# Editing an antibody Fv against a nuclear transport factor 2 family protein

The target is a nuclear transport factor 2 family protein from a Rhodospirillaceae bacterium, possibly a single domain of it. The site comprises a glycine-rich loop, several strands and part of a helix.

Target sequence: MSDNKFKMVDGLDQPVSDYLAIMQCLNQYCHVVDRGSVEQIVAMFTDDAVLLTTYQNNDGFGGKFEGRAAIRTWYEDYDRDVRAGRRHRRHKISVPFITIDGETATSVCYLDSSTVLESANTLQVSSGRYDDKLVKSDGTWLFQERVINIHHVHQVEAFDELG

Starting Fv: VH: QVQLQQPGSELVRPGASVKLSCKASGYDIDSFGLHWVKQRPGQGLEWIGNILSWLDYINYNEKFKRKATLTVDTSSNTAYMELSSLTSEDSAVYFCTVFNKGYWGQGTSVTVSS VL: DVVMTQTPLSLPVSLGDQASISCRSSQSLLHIDGLSLLHWYLQKPGQSPKLLIYKITERASGVPDRFSGSGSGTDFTLKISRVEAEDLGVYFCSQDGELPITFGGGTKLEIK

This is the structural model for those sequences.
Amino acid sequence: MSDNKFKMVDGLDQPVSDYLAIMQCLNQYCHVVDRGSVEQIVAMFTDDAVLLTTYQNNDGFGGKFEGRAAIRTWYEDYDRDVRAGRRHRRHKISVPFITIDGETATSVCYLDSSTVLESANTLQVSSGRYDDKLVKSDGTWLFQERVINIHHVHQVEAFDELG
Amino acid sequence: QVQLQQPGSELVRPGASVKLSCKASGYDIDSFGLHWVKQRPGQGLEWIGNILSWLDYINYNEKFKRKATLTVDTSSNTAYMELSSLTSEDSAVYFCTVFNKGYWGQGTSVTVSS
Amino acid sequence: DVVMTQTPLSLPVSLGDQASISCRSSQSLLHIDGLSLLHWYLQKPGQSPKLLIYKITERASGVPDRFSGSGSGTDFTLKISRVEAEDLGVYFCSQDGELPITFGGGTKLEIK
Repeated sequence: MSDNKFKMVDGLDQPVSDYLAIMQCLNQYCHVVDRGSVEQIVAMFTDDAVLLTTYQNNDGFGGKFEGRAAIRTWYEDYDRDVRAGRRHRRHKISVPFITIDGETATSVCYLDSSTVLESANTLQVSSGRYDDKLVKSDGTWLFQERVINIHHVHQVEAFDELG
Repeated sequence: QVQLQQPGSELVRPGASVKLSCKASGYDIDSFGLHWVKQRPGQGLEWIGNILSWLDYINYNEKFKRKATLTVDTSSNTAYMELSSLTSEDSAVYFCTVFNKGYWGQGTSVTVSS
Repeated sequence: DVVMTQTPLSLPVSLGDQASISCRSSQSLLHIDGLSLLHWYLQKPGQSPKLLIYKITERASGVPDRFSGSGSGTDFTLKISRVEAEDLGVYFCSQDGELPITFGGGTKLEIK
């Protein structure tokens, strides 16, 4: 998938309800990844979906994960290693740029996320991008492919404790 | 059951190039980053670079940027590193590794001999 | 580049002793979603490195519980509670949180 393949459009040429449903899918992912179960996250993907992740050109935690079983394993590792020991997790996305072709779609949005690391009482912020392919299955839009590309991670000083 | 298969040794002439192979079995090579590491006696381990083939990202250690070229052939499930303009300083053991999973090849001993 | 400094360079022991190996990074490793990608390897002569501990504390599959890792920030430790003959060799720490990936210089664990 190429980051340089941005297709310009002239307004909305598909049903407005499909754009809104896709936006709700993207929004729901943010809440489910913050406070939902791994099974709720996996349910947002098709059976043969592909998750692609990278971290500023480094594979550290990332990879290519094909099918729900592999995706579940990645989110279980994420739950243990990234979600644990943190509070106030927030995934925030930009308004997505959506292209729809019948029952398939693409979406690109920016991600900004923040969390507090409990062990150090520090705020960690991340910025990246979601590049998605979606399909409408039984009236519900699901991820067929999700590319999670984290570009930057930054930590700021610990919060002051109030006496 | 995961294996990274490397040839045991290569004898090459100064100034030539050599293309080292790393064949994966037990997993798909485009599922994780494939790294290359150099080890000379007494100099420890040096990271050469990696290839994240699922996104076509390639990263090089600056020291090796003009020495090494990394590629992957997914149809043969094989990674390659080409070393160019060989000198005696390139004589070393070269490992391929899926670093974040701890899979390592057995290494290829490259000897550059005049 | 993140410099990884190991001490000691050589660690003579008797079998059954406790061993402790230190690794220090030139900068904090706490910047990848709060994970520290600090790992420990054992390399025996003529062999490839073998992963022992990943992410500071997690034992790789098949690694005995006499191996433990600890640390945070810039200071990390590998401990072996009771050294056995199969534990002899060179131990390396590494970080892969920031490119280029860098390794410690190694600690040779050997018999007194």

All structures and binding outcomes here are computed predictions, and none has been measured in an assay. Binder residues are marked HC (heavy chain) or LC (light chain), and unmarked residues belong to the target. Numbering is sequential along each chain.

In the starting design, which is the first lead, the heavy chain covers much of the target segment from L52 to F65. The light chain reaches Y55, N58 and F61 in that segment, along with D81 and V82 on the helix, R86 and Q124.

## CDR-H1 and CDR-L1

Candidate 1 changes HC F to V at position 32. The original phenylalanine, in CDR-H1, rests against target F65.

Predicted affinity falls sharply, and the edit is dropped. The variant cannot be placed reliably on the target, so its contacts are unknown. A short, branched valine probably cannot replace the broad contact between aromatic rings.

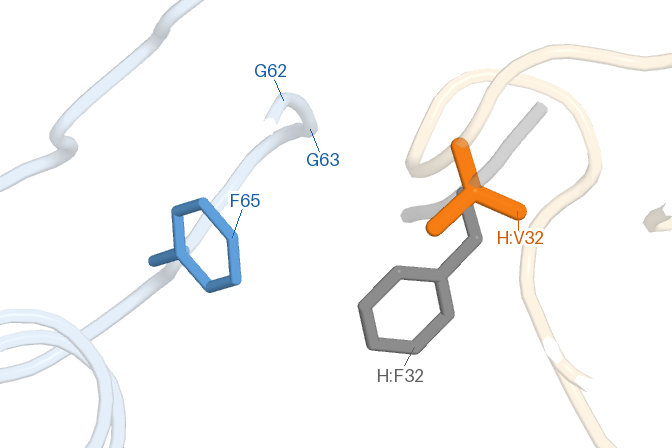
HC F to V at position 32 beside target G62, G63 and F65, with the old side chain gray, the new one orange and target residues blue. Only one of the repeated predictions is pictured each time, with dashes for its possible hydrogen bonds; the text goes by what most predictions agree on, which may be fewer bonds.

Candidate 2 changes LC D to A at position 33, in CDR-L1. The aspartate lies against V82, hydrogen-bonds through its backbone to R86 and Q124, and also bonds to Q124 through its side chain.

The edit is predicted to be tolerated, with no clear gain, so the current lead stays. Alanine keeps the V82 contact but loses the hydrogen bonds. Elsewhere, HC N100 gains a bond to the D59 backbone and LC L30 settles against Q155. These gains may offset the losses.

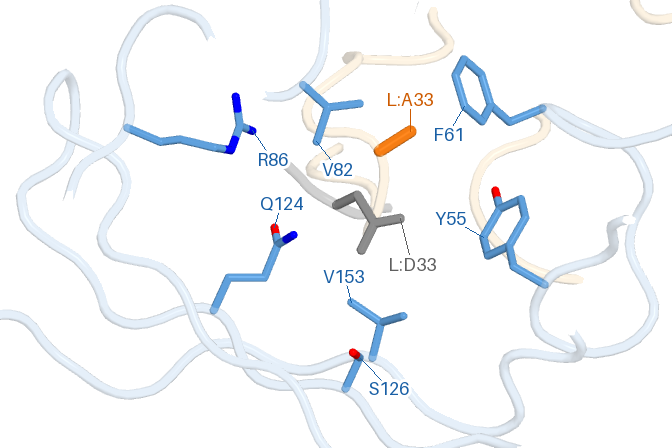
LC D to A at position 33, with target V82, R86 and Q124.

## Around the glycine-rich loop and the helix

Candidate 3 combines HC G to R at position 33, HC W to Q at position 54 and LC G to T at position 97. The HC G33 backbone bonds to D59, while LC G97 only grazes N58. HC W54, in CDR-H2, covers L52, D59, G63 and K64 and bonds to the backbones of T53 and G63.

This candidate ranks far worse than the current lead and has no dependable pose. Arginine may crowd the target loop, and glutamine gives up a large aromatic surface, but the effects cannot be separated.

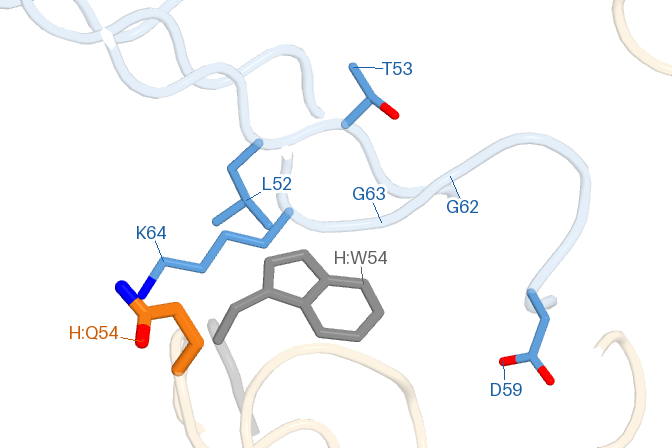
HC W to Q at position 54, with target L52, T53, D59, G63 and K64.

Candidate 4 changes HC Y to E at position 57, HC N to Q at position 100 and LC I to F at position 32. HC Y57 lies along T54 and N57 and bonds to N149. HC N100, in CDR-H3, bonds to the G60 backbone, and LC I32 touches Y55.

The set is expected to reduce affinity and is not kept. Its binding geometry is uncertain. Trading a well-packed tyrosine for a charged side chain is one plausible cost, though no edit is tested alone.

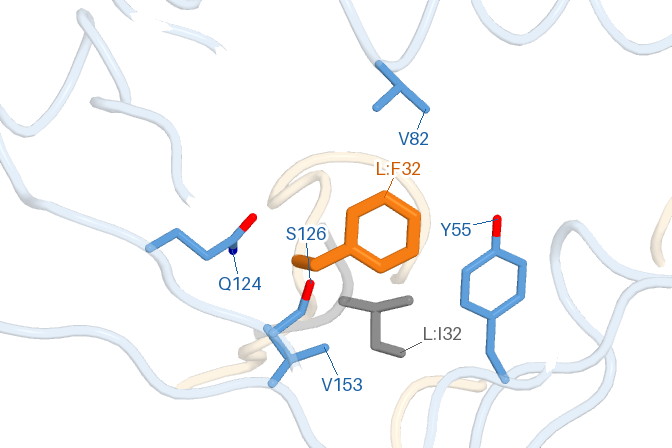
LC I to F at position 32, near target Y55, V82 and S126.

Candidate 5 brings together HC G to A at position 33, LC L to I at position 35 and LC D to S at position 96. The backbones of HC G33 and LC D96 bond to D59 and N58 respectively, and LC L35 sits against F61 and D81.

The modelled interface deteriorates severely, leaving no trustworthy pose, and the current lead stands. Both candidates that replace HC G33 fare badly, which suggests little room for a side chain there, although each carries other edits.

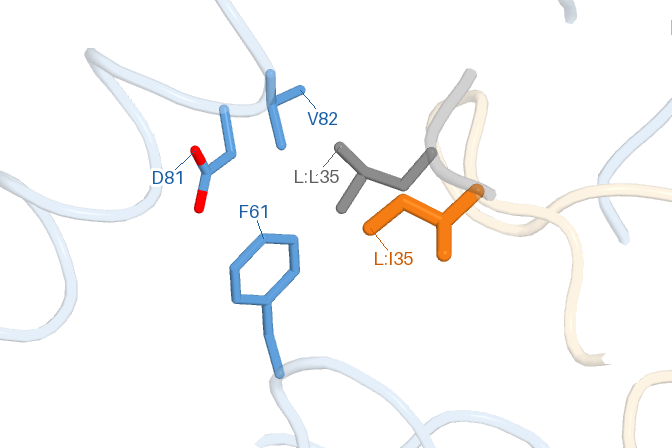
LC L to I at position 35, with target F61, D81 and V82.

Candidate 6 changes LC K to R at position 55, in CDR-L2. The lysine forms a salt bridge with D81 while lying close to the positively charged R80.

Predicted affinity falls, so lysine stays. No reliable structure shows where the arginine goes. Since the charge is preserved, its bulkier tip may fit poorly beside D81 or come too near R80.

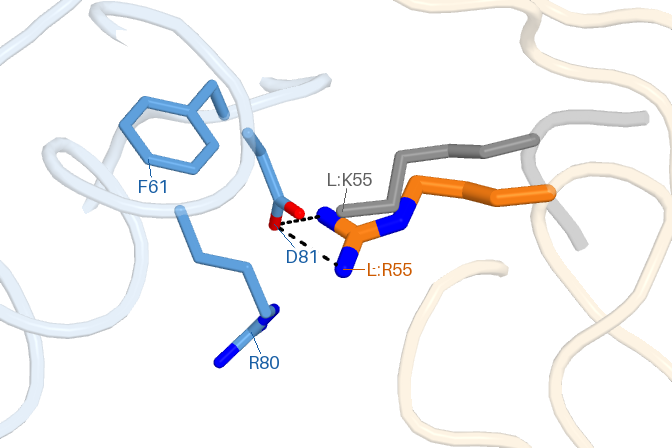
LC K to R at position 55, with target F61, R80 and D81.

Candidate 7 changes HC Y to T at position 57, HC N to R at position 100 and LC L to Q at position 35. In the current lead, the tyrosine meets T54, N57 and N149, the asparagine bonds to the G60 backbone, and the leucine contacts F61 and D81.

The combination is predicted to be damaging and is set aside, with its placement unresolved. As in candidate 4, losing the HC Y57 ring may matter. So might the long arginine or the polar glutamine near F61.

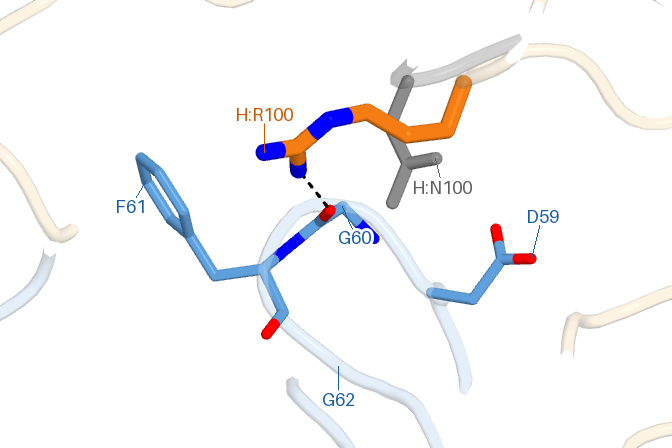
HC N to R at position 100, beside target D59, G60, F61 and G62.

## Contacts along the strands

Candidate 8 changes HC D to E at position 30, LC L to H at position 30 and LC G to N at position 34. HC D30 forms a salt bridge with K64. LC L30 only brushes Q155, and LC G34 is in similarly faint contact with R86 and Q124.

It ranks worse and is not carried forward. The glutamate keeps the salt bridge, the histidine still just reaches Q155, and the asparagine skims D81 and R86. These contacts do not explain the decline.

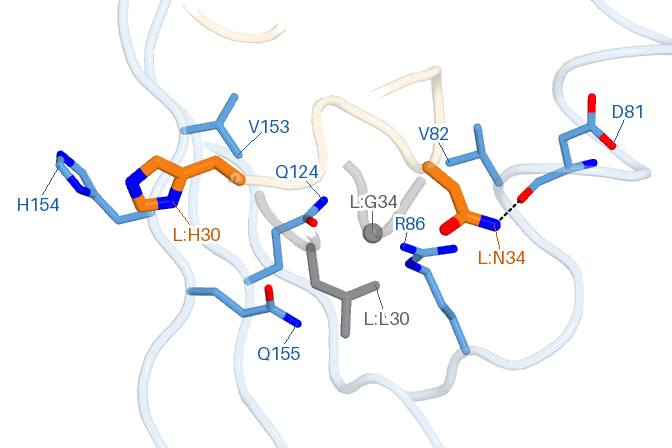
LC G to N at position 34 and LC L to H at position 30, with target D81, R86, Q124 and Q155.

Candidate 9 changes HC W to Y at position 54, LC H to F at position 31 and LC D to N at position 96. The tryptophan spans L52, D59, G63 and K64, bonding to the T53 and G63 backbones. The histidine scarcely reaches Q155, and the aspartate, in CDR-L3, bonds through its backbone to N58.

Predicted affinity rises, and this becomes the current lead. HC Y54 retains the packing with L52, G63 and K64 and the bond to T53. LC F31 gains a backbone bond to Q124, LC N96 keeps its bond to N58, and LC L37 now meets F61. Removing a negative charge near the loop that carries D59 could help, but the credit belongs to the edits together.

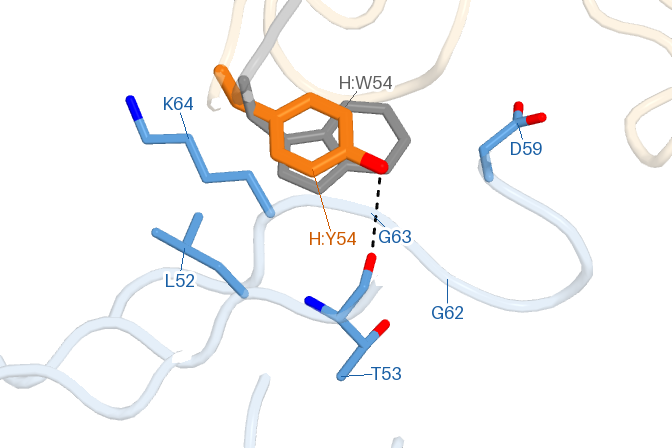
HC W to Y at position 54, with target L52, T53, G63 and K64.

Candidate 10 changes HC Y to T at position 54. The tyrosine rests on L52, G63 and K64 and bonds to the T53 backbone.

The edit is expected to reduce affinity greatly, so tyrosine is retained. Threonine reaches only L52, and the binder shifts. HC D30 loses its salt bridge to K64, and HC G33 and HC H35 lose their bonds to D59. New light-chain contacts with Y55 and D59 do not compensate. An aromatic ring here seems to hold the neighbouring CDR-H1 contacts in register.

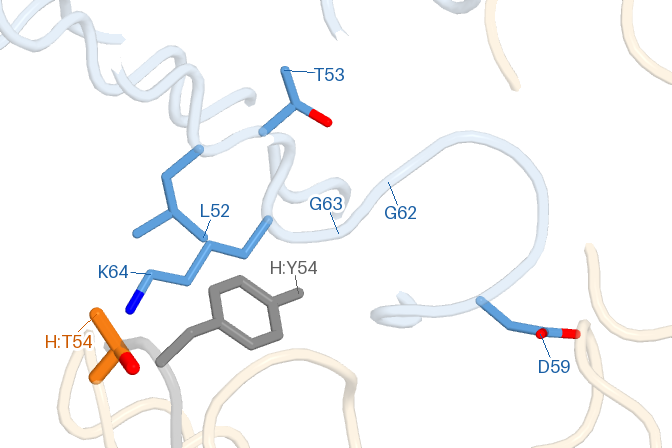
HC Y to T at position 54, with target L52, T53, D59 and K64.

## CDR-L1 at the helix

Candidate 11 changes LC D to A at position 33, this time in the current lead from candidate 9. Here the aspartate touches V82 and makes backbone bonds to R86 and Q124, but has no side-chain bond to Q124.

The edit is predicted to be advantageous and joins the current lead. Alanine preserves those contacts, although LC L37 leaves F61. A carboxylate without a partner is probably costly to bury beside the hydrophobic V82. In candidate 2 it still had a partner, which may explain why the same edit was neutral there.

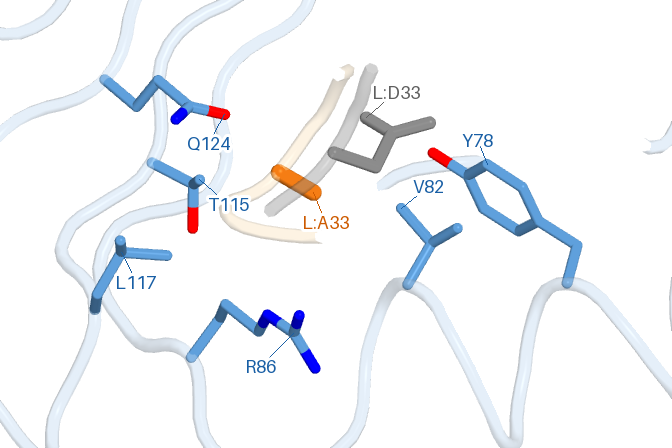
LC D to A at position 33, among target Y78, V82, R86 and Q124.

Candidate 12 changes LC L to V at position 35, where the leucine now leans on F61.

Predicted affinity is essentially unchanged, and the current lead keeps leucine. Valine also reaches F61, so a smaller hydrophobic side chain appears sufficient. This hints that the isoleucine in candidate 5 was not its main problem, though the background differs.

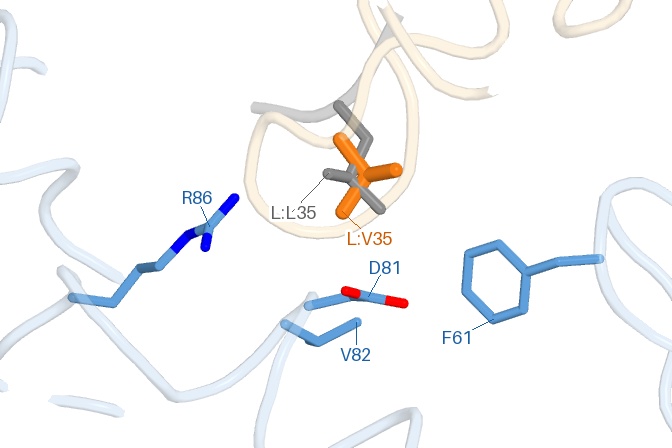
LC L to V at position 35, with target F61, D81, V82 and R86.

## Heavy- and light-chain contacts across the site

Candidate 13 changes HC F to E at position 32, HC Y to M at position 54 and LC L to I at position 30. The phenylalanine contacts F65, the tyrosine engages L52, T53, G63 and K64, and the leucine lies against Q155.

It ranks far worse, gives no credible pose and is discarded. Both heavy-chain edits remove rings whose loss alone was costly in candidates 1 and 10, making them the likelier causes.

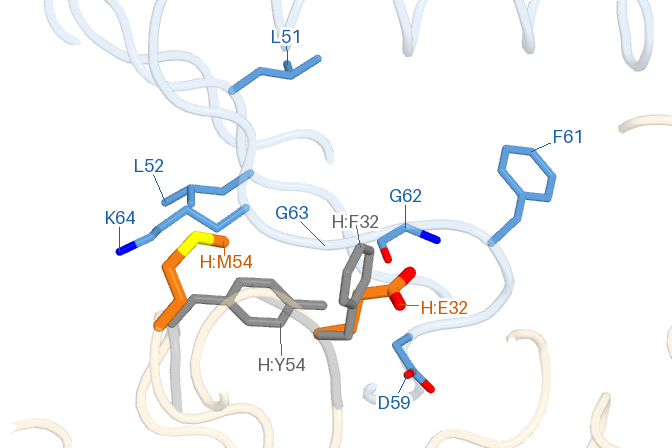
HC Y to M at position 54 and HC F to E at position 32, overlaid on the earlier design's pose, with target L52, D59, G63 and K64.

Candidate 14 changes HC N to Q at position 100, LC I to Y at position 32 and LC E to F at position 58. In the current lead, HC N100 bonds to the G60 and G62 backbones and touches F61. LC I32 contacts Y55, F61 and I150, while LC E58, in CDR-L2, has no consistent partner.

The modelled interface improves, and all three edits are kept. HC Q100 preserves the asparagine's contacts and adds a bond to D59. LC Y32 nestles among Y55, Y78, S126 and I150 and hydrogen-bonds to H91, while LC F58 lies against D81. Nearby, LC A33 gains contact with Y78, LC L35 with V82, and the LC G34 backbone bonds to R86. HC L55 loses contact with V147.

Longer reach, fuller packing and less negative charge near D81 may all contribute, but none is isolated. Candidate 4 had the same glutamine and a ring at LC position 32, so its decline may reflect the loss of HC Y57, the absent hydroxyl on that ring or the earlier background.

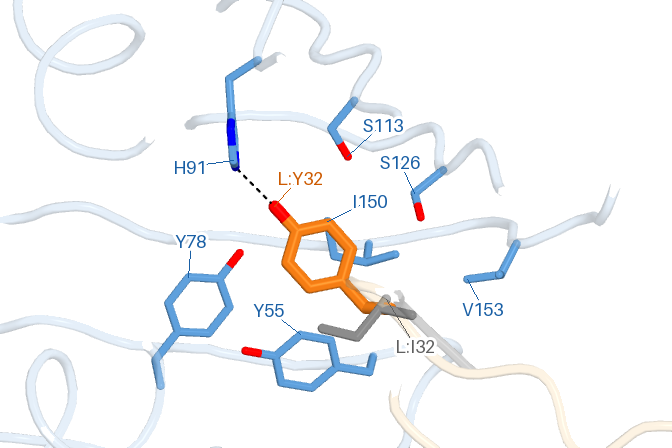
LC I to Y at position 32, with target Y55, Y78, H91, S126 and I150.

## The whole interface

Candidate 14 is the best design overall. It ranks far better than the start, and its interface is predicted with confidence. Its new residues are HC Y54, HC Q100, LC F31, LC Y32, LC A33, LC F58 and LC N96.

Final Fv: VH: QVQLQQPGSELVRPGASVKLSCKASGYDIDSFGLHWVKQRPGQGLEWIGNILSYLDYINYNEKFKRKATLTVDTSSNTAYMELSSLTSEDSAVYFCTVFQKGYWGQGTSVTVSS VL: DVVMTQTPLSLPVSLGDQASISCRSSQSLLFYAGLSLLHWYLQKPGQSPKLLIYKITFRASGVPDRFSGSGSGTDFTLKISRVEAEDLGVYFCSQNGELPITFGGGTKLEIK

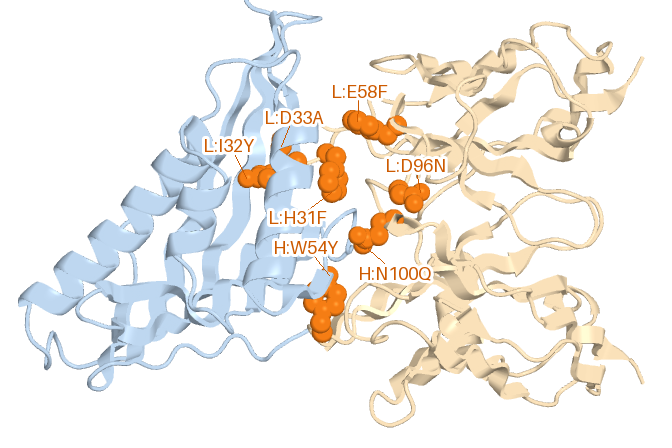
The final complex, with the target pale blue, the binder pale orange and the side chains that differ from the start as orange spheres.

The predictions most clearly favor aromatic rings at HC position 32, against F65, and HC position 54, against L52, G63 and K64. They also prefer lysine to arginine at LC position 55, beside D81. At the helix, they favor alanine at LC position 33 once the aspartate has no side-chain partner, and accept leucine or valine at LC position 35.

Evidence from combined edits is less direct. It favors hydrogen bonds to the target's D59 loop from HC G33, HC H35 and HC Q100, a tyrosine at HC position 57 facing N149, and a tyrosine at LC position 32 reaching H91. Both improving combinations also remove a light-chain acidic residue. The predictions argue against stripping the heavy-chain rings and, more tentatively, against adding a side chain at HC position 33 or leaving an unpaired charge against hydrophobic target surface.